# Redesigning a Helical Minibinder against a Short-Chain Dehydrogenase

## The target and its site

The target is a short-chain dehydrogenase from Cytophagales, a member of a large family of enzymes that use nicotinamide cofactors. The sequence below may be one domain of it.

Target sequence: MNNSLIIVGAGNGFSMAVARKFGSHGFKVGLISRSPDTLTRLCKELAAEGIDAYWSAADAGDSIRLASALSKLKTEMGGVSVLHYNAANIKMLDILEETPESLAEDFRINIAHAVLSVQLLHQELKTSKGAVLLTGGGLSAYPLSSLGSLSIGKAGLRSLAIMLHERLAEEGIFVGVITVGGLIAPESPTHSPEILAEKLWLFYKSRSKSELIS

The site is built mostly from loops. One stretch, Ile90 to Asp94, leads towards Glu97 and combines greasy side chains with acidic ones. A second, from Gly138 to Leu150, holds Tyr142, Ser145, Ser146 and several leucines. A third, from Thr179 to Ile184, is rich in glycine, and Ile213 lies on a nearby strand. The surface is therefore largely apolar, with polar and charged spots.

The binder is a minibinder of 65 residues, and two of its helices face the target.

Starting binder: NPAKREVTREYDRRIRALIADWRAAGGEGNPELEEALYDAVIQLAQEVVARMYQIDAEDRRRRGQ

In helix 1, Asp12 hydrogen-bonds with Ser145 and Ser146, while Arg16 and Arg23 form salt bridges with Asp94 and Glu97. Helix 2 supplies Tyr38, Val41, Gln46, Val49, Met52, Tyr53 and Asp56. Every structure here is a computer model, and each effect on binding is a prediction scored from such modelled interfaces, not a measurement.

Each round alters the best design so far, called the reference.

## Round 1: Gln46Phe

Gln46 sits midway along helix 2, where it hydrogen-bonds to the backbone of the target's Gly182 and lies against Gly182 and Leu183. The mutation replaces its amide with an aromatic ring.

Gln46Phe is predicted to strengthen binding, and it becomes part of the reference. Phe46 gives up the hydrogen bond but covers Val180, Gly181, Gly182 and Leu183. The likely reason is that a large apolar ring suits this greasy patch better than a polar amide.

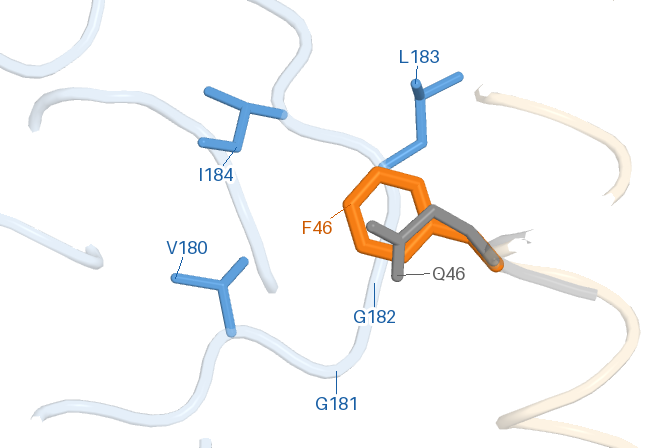
Close-up of Gln46Phe, with the old side chain in gray, the new one in orange and target residues Val180, Gly181, Gly182, Leu183 and Ile184 in blue. Only one of the repeated predictions is pictured each time, with dashes for its possible hydrogen bonds; the description keeps to bonds found in a majority of the models.

## Round 2: Asp56Trp

Asp56, further along helix 2, hydrogen-bonds to the target's Tyr142. Tryptophan is far larger and carries no charge.

The prediction is a loss, so Asp56 stays. Trp56 finds no lasting contact with the target in the model. Losing the polar link to Tyr142, with nothing in its place, probably accounts for the result.

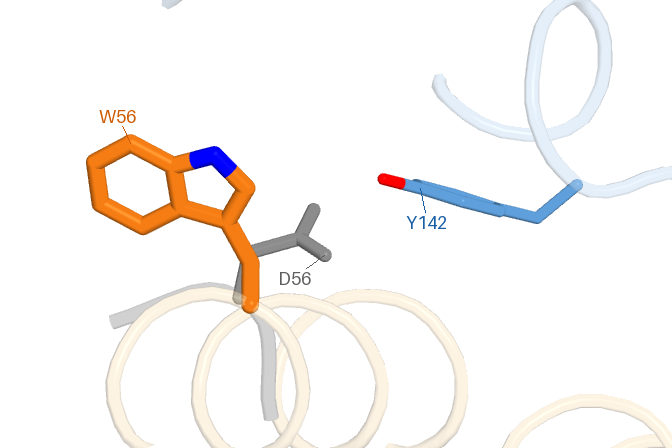
Close-up of Asp56Trp beside target residue Tyr142.

## Round 3: Phe46Asn

This mutation returns to position 46, where the reference's Phe46 spans Val180 to Leu183. Asparagine restores an amide, on a shorter side chain than the original glutamine.

Phe46Asn is predicted to weaken binding, and the reference keeps its phenylalanine. Asn46 hydrogen-bonds to the backbone of Gly182 and still touches Gly182 and Leu183, but it no longer reaches Val180 or Gly181. The hydrogen bond apparently does not repay the lost apolar cover.

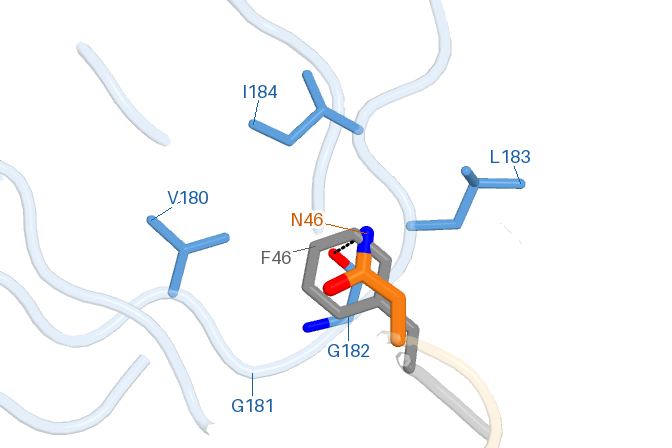
Close-up of Phe46Asn with target residues Val180, Gly181, Gly182, Leu183 and Ile184.

## Round 4: Lys4Met and Ala45Gly

Two mutations come together. Lys4, near the start of helix 1, makes only slight contact with the target's Tyr142, and Ala45, in helix 2, only grazes Leu147. Methionine removes a charge; glycine removes a methyl group.

The pair is expected to hurt badly, a large predicted loss, and neither change is kept. The model does not settle on a reliable placement for this variant, so its contacts cannot explain the drop. Glycine tends to loosen helices, which may contribute, but the two effects cannot be separated.

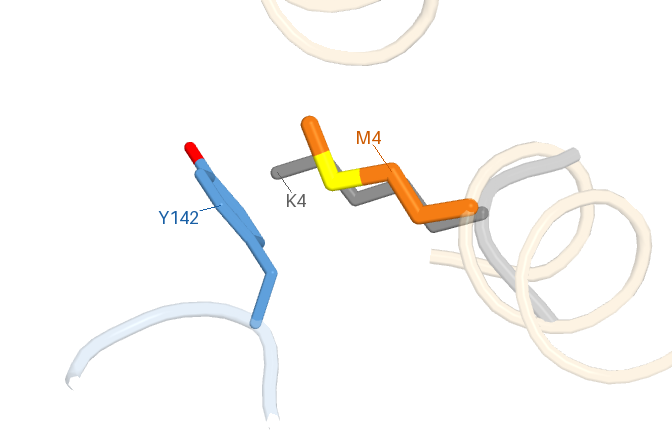
Close-up of Lys4Met near target residue Tyr142, with the variant laid onto the earlier design's pose.

## Round 5: Phe46Asn and Tyr53Arg

Phe46Asn reappears, now with a second mutation one helical stretch away. Tyr53 rests against the target's Tyr142, and arginine swaps its ring for a long, positively charged chain.

The double mutant is predicted to bind worse than the reference, which remains unchanged. Arg53 still touches Tyr142 and adds a hydrogen bond to the backbone of Ser214, while Asn46 keeps its link to Gly182. Elsewhere, Arg23 loses its salt bridge with Glu97, and Asp12 loses some of its contacts. Phe46Asn is unfavorable by itself, so the share due to Tyr53Arg remains unclear.

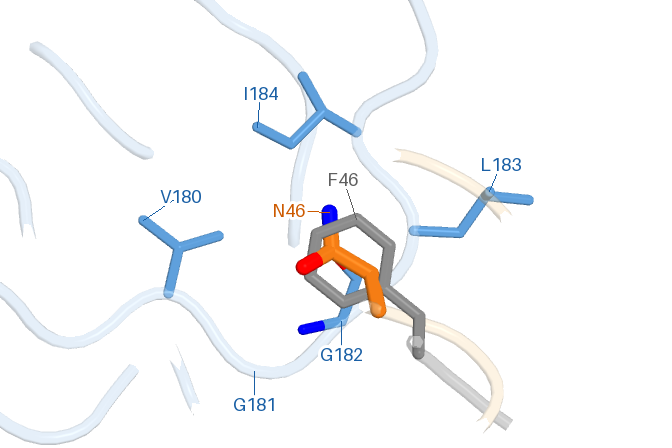
Close-up of Phe46Asn, from the double mutant, with target residues Val180, Gly181, Gly182, Leu183 and Ile184.

## Round 6: Met52Ile and Asp56His

Both positions face the target's Tyr142: Met52 lies against it and Asp56 hydrogen-bonds to it. Isoleucine is branched where methionine is flexible, and histidine replaces the acid with an aromatic ring.

Together they bring a large predicted loss, and the reference stands. No trustworthy placement emerges from the model, so the new contacts are unknown. Giving up the acid at position 56 may matter, as it does with tryptophan there, but this pair cannot show how much.

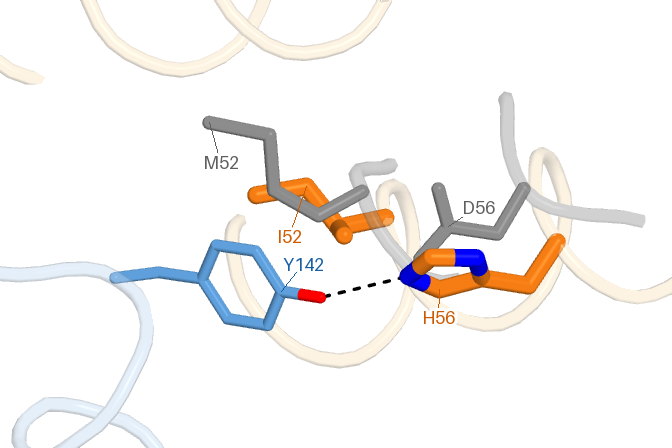
Close-up of Met52Ile and Asp56His around target residue Tyr142.

## Round 7: Asp12Asn and Val49Thr

Asp12, in helix 1, touches the target's Leu144 and hydrogen-bonds with Ser145 and Ser146, including their backbones. Val49, in helix 2, lies against Gly138 and Gly181. Asparagine keeps nearly the same size as aspartate but loses the charge; threonine keeps valine's shape but adds a hydroxyl.

The pair is predicted to be beneficial, and both mutations join the reference. Asn12 retains the hydrogen bonds and also packs against Ser146, while Thr49 touches the same two glycines as before. A neutral amide may suit the serines better than a charged acid, though this round alone cannot assign the gain.

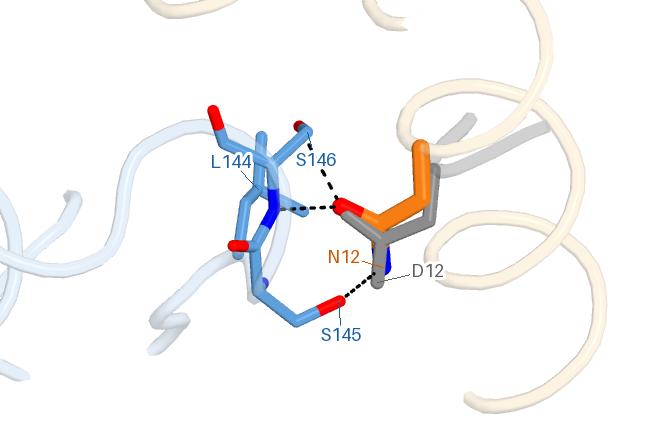
Close-up of Asp12Asn with target residues Leu144, Ser145 and Ser146.

## Round 8: Thr49Val

This mutation reverses one half of the previous pair, leaving Asn12 in place. Thr49 sits against Gly138 and Gly181 of the target.

The change is predicted to be neutral, so the reference keeps Thr49. Val49 makes the same contacts, which fits two side chains of such similar size. The comparison also suggests that Asp12Asn, rather than Val49Thr, carries most of the preceding gain.

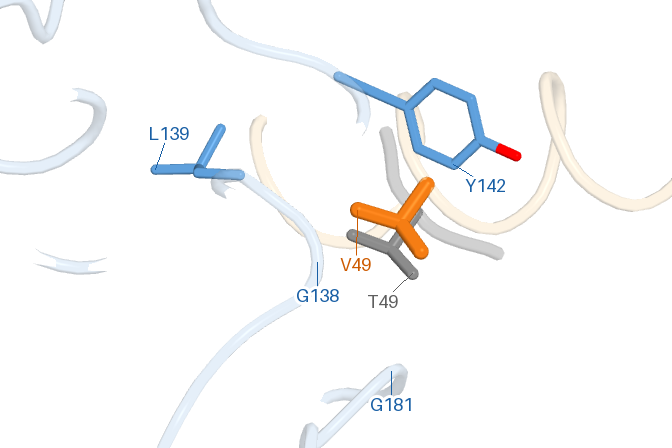
Close-up of Thr49Val with target residues Gly138, Leu139, Tyr142 and Gly181.

## Round 9: Tyr38Ile

Tyr38, early in helix 2, covers the target's Ile90 and Met92. Isoleucine is also apolar, but smaller and without a ring.

A loss is predicted, and Tyr38 is retained. Ile38 still meets Met92 but no longer touches Ile90. The smaller side chain probably leaves part of this hydrophobic patch uncovered.

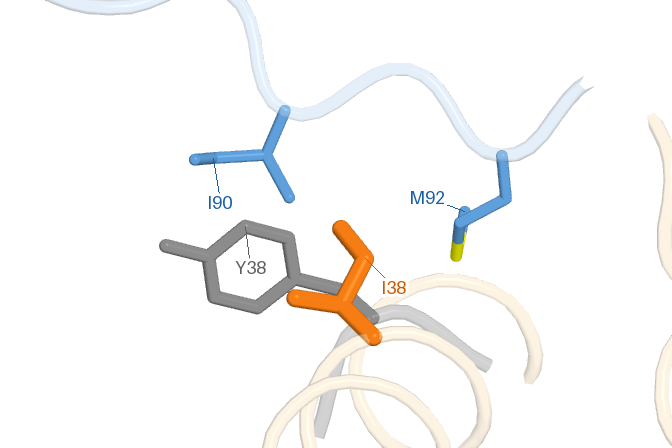
Close-up of Tyr38Ile with target residues Ile90 and Met92.

## Round 10: Asn12Asp and Phe46Gln

Both mutations restore starting residues. Asn12 hydrogen-bonds with Ser145 and Ser146 and touches Leu144; Phe46 covers Val180, Gly182 and Leu183.

Restoring them together is predicted to weaken binding, and the reference is left alone. Asp12 keeps its hydrogen bonds but loses its packing on Ser146. Gln46 gains a hydrogen bond to the backbone of Ile184 yet gives up Val180. The result agrees with the earlier gains at these positions, without dividing the loss between them.

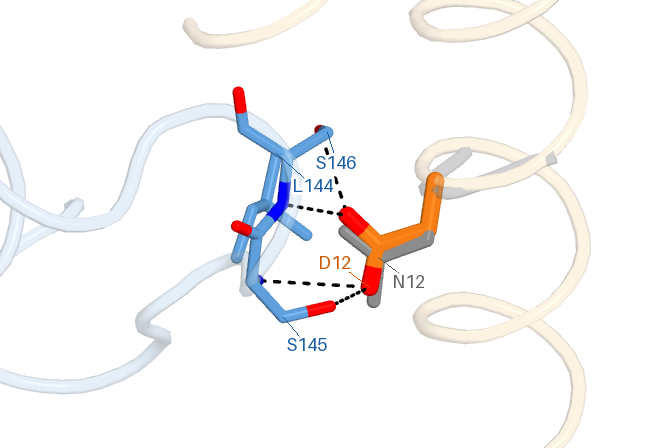
Close-up of Asn12Asp with target residues Leu144, Ser145 and Ser146.

## Round 11: Thr49His

Thr49 contacts Gly138 and Gly181 on the target. Histidine puts a bulkier, polar ring in the same place.

Thr49His is expected to hurt, and threonine remains. His49 touches Gly181 but not Gly138, and nearby Ile42 loses its contact with Ile90. The ring is probably too large to sit as closely against both glycines.

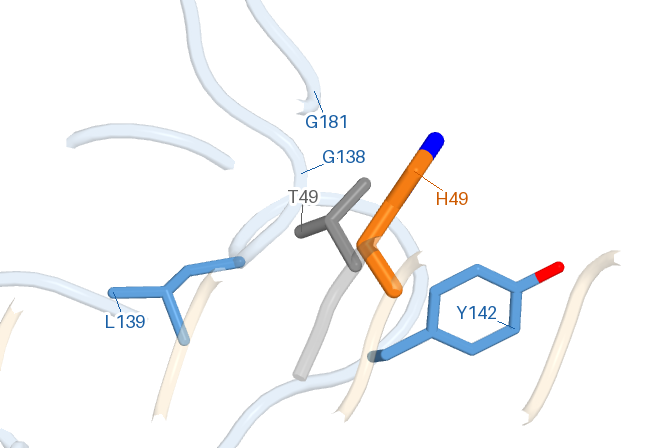
Close-up of Thr49His with target residues Gly138, Leu139, Tyr142 and Gly181.

## Round 12: Ile42Leu

Ile42, in helix 2, touches the target's Ile90 and Met92. Leucine has the same number of atoms, branched differently.

There is next to no predicted change, and Ile42 stays in the reference. Leu42 keeps Ile90 but loses Met92. Similar size and greasiness may explain why the swap is tolerated.

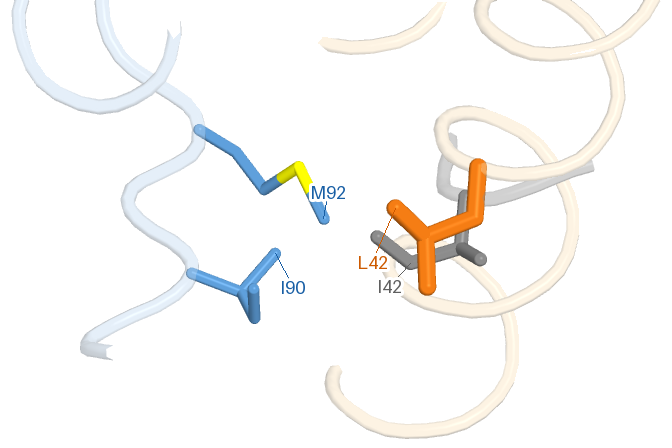
Close-up of Ile42Leu with target residues Ile90 and Met92.

## Round 13: Ile42Tyr and Phe46Leu

Here Ile42, in contact with Ile90 and Met92, becomes a larger aromatic residue, while Phe46, which covers Val180, Gly182 and Leu183, becomes a smaller aliphatic one.

The combination is predicted to be deleterious, and neither mutation is adopted. Tyr42 has no lasting contact with the target, and Leu46 only skims Gly181 and Gly182. Lost apolar contact at both positions is the plausible cause, in unknown proportions.

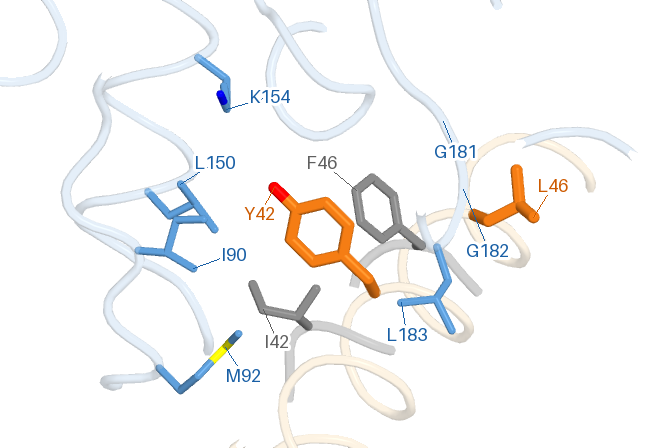
Close-up of Ile42Tyr and Phe46Leu with target residues Ile90, Met92, Leu150, Lys154, Gly181, Gly182 and Leu183.

## Round 14: Asn12His and Thr49Trp

Asn12 holds Ser145 and Ser146 through hydrogen bonds, and Thr49 nestles against Gly138 and Gly181. Both now receive bulky aromatic rings.

A large loss is predicted, and the reference does not change. The modelled placement is too uncertain to read contacts from. Excess bulk at position 49 is a reasonable suspicion, given the result with histidine, but the part played by His12 is not isolated.

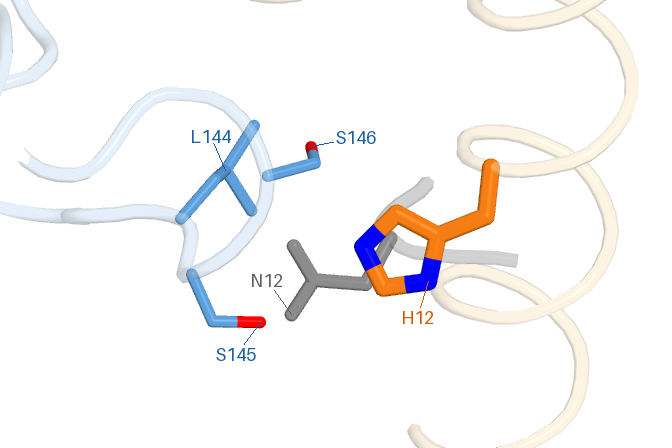
Close-up of Asn12His with target residues Leu144, Ser145 and Ser146.

## Round 15: Val41Leu and Tyr53Gln

Val41 fits against the target's Met92 and Leu147, and Tyr53 covers Tyr142, Gly181 and Ile213. Leucine lengthens the first side chain; glutamine replaces the second's ring with an amide.

The two together are predicted to bind worse, so both original residues stay. Leu41 loses Leu147, and Gln53 makes only faint contact with the three residues that Tyr53 covered. Loss of the aromatic surface may contribute, but the pair leaves the balance open.

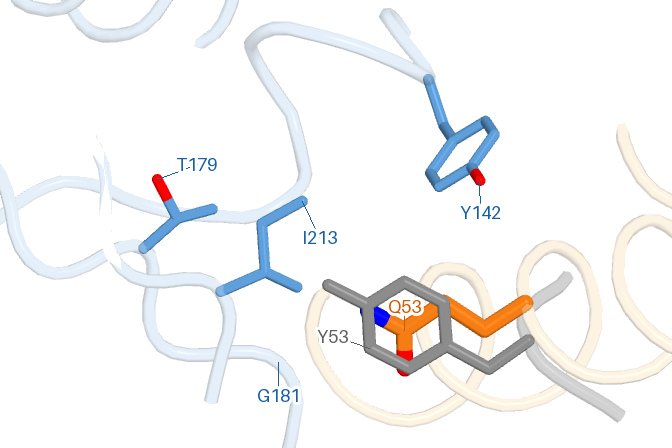
Close-up of Tyr53Gln with target residues Tyr142, Thr179, Gly181 and Ile213.

## Round 16: Ala45Ile

Ala45, in helix 2, makes only light contact with the target's Leu147. Isoleucine offers a much larger apolar side chain.

Ala45Ile brings a predicted gain and enters the reference. Ile45 packs against both Leu139 and Leu147, although Ile42 loses Ile90 and Val48 loses Leu144. Added hydrophobic cover over the two leucines likely outweighs those losses.

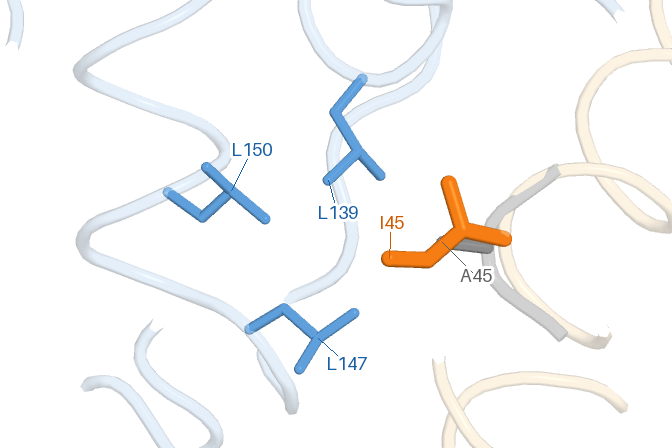
Close-up of Ala45Ile with target residues Leu139, Leu147 and Leu150.

## Round 17: Tyr38Trp and Val41Leu

Tyr38 covers Ile90 and Met92, and Val41 touches Met92 and Leu147. Tryptophan enlarges the first aromatic side chain, while leucine again lengthens the second.

The pair is predicted to weaken binding by a large margin, and the reference is kept. Trp38 actually touches more of the target, reaching Ala88, Ile90, Met92 and Leu150, whereas Leu41 only grazes Leu147. The contacts listed do not explain so large a drop, and the two mutations cannot be told apart.

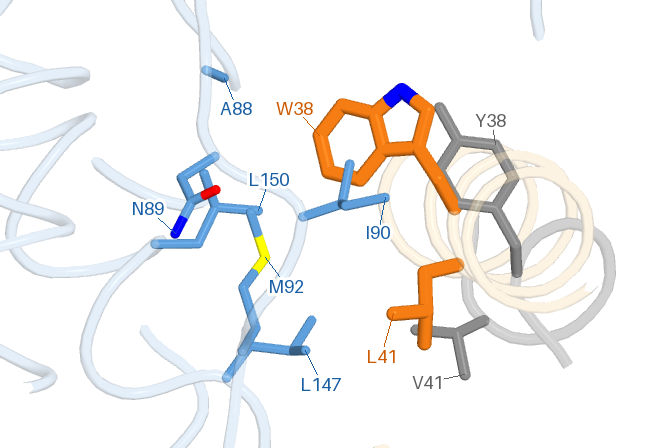
Close-up of Tyr38Trp and Val41Leu with target residues Ala88, Asn89, Ile90, Met92, Leu147 and Leu150.

## The final design

The best design carries Asp12Asn, Ala45Ile, Gln46Phe and Val49Thr, and is predicted to bind far better than the starting binder.

Final binder: NPAKREVTREYNRRIRALIADWRAAGGEGNPELEEALYDAVIQLIFEVTARMYQIDAEDRRRRGQ

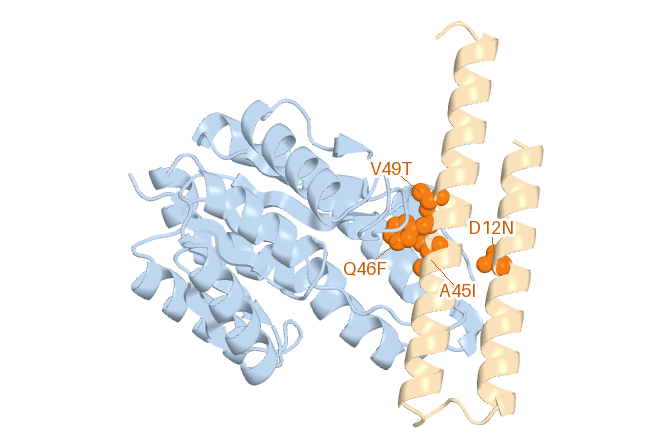
The whole final complex, with the target in pale blue, the binder in pale orange and the side chains that differ from the start as orange spheres.

## What this target wants from a binder

The predictions favor a helix 2 that presents apolar side chains of carefully matched size. Position 46 calls for a large aromatic residue over Val180 to Leu183: phenylalanine surpasses glutamine and asparagine, despite their hydrogen bonds. Position 45 rewards a branched aliphatic residue against Leu139 and Leu147. Position 38 favors tyrosine over the smaller isoleucine. Tryptophan there fares badly, but only alongside Val41Leu, so its own effect is uncertain.

Beside Gly138 and Gly181, position 49 needs something compact. Valine and threonine are interchangeable, while histidine is predicted to hurt. Position 42 accepts isoleucine or leucine.

Polar groups pay off at particular spots. Position 12 appears to prefer a neutral asparagine facing Ser145 and Ser146, and position 56 favors an aspartate that hydrogen-bonds to Tyr142. Keeping Met52 and Tyr53 near that same tyrosine is prudent, although their replacements were tried only in pairs. Arg16 and Arg23 pair sensibly with Asp94 and Glu97, but neither was varied.

The things to avoid are polar replacements at position 46, bulky rings at position 49, and the loss of the acid at position 56.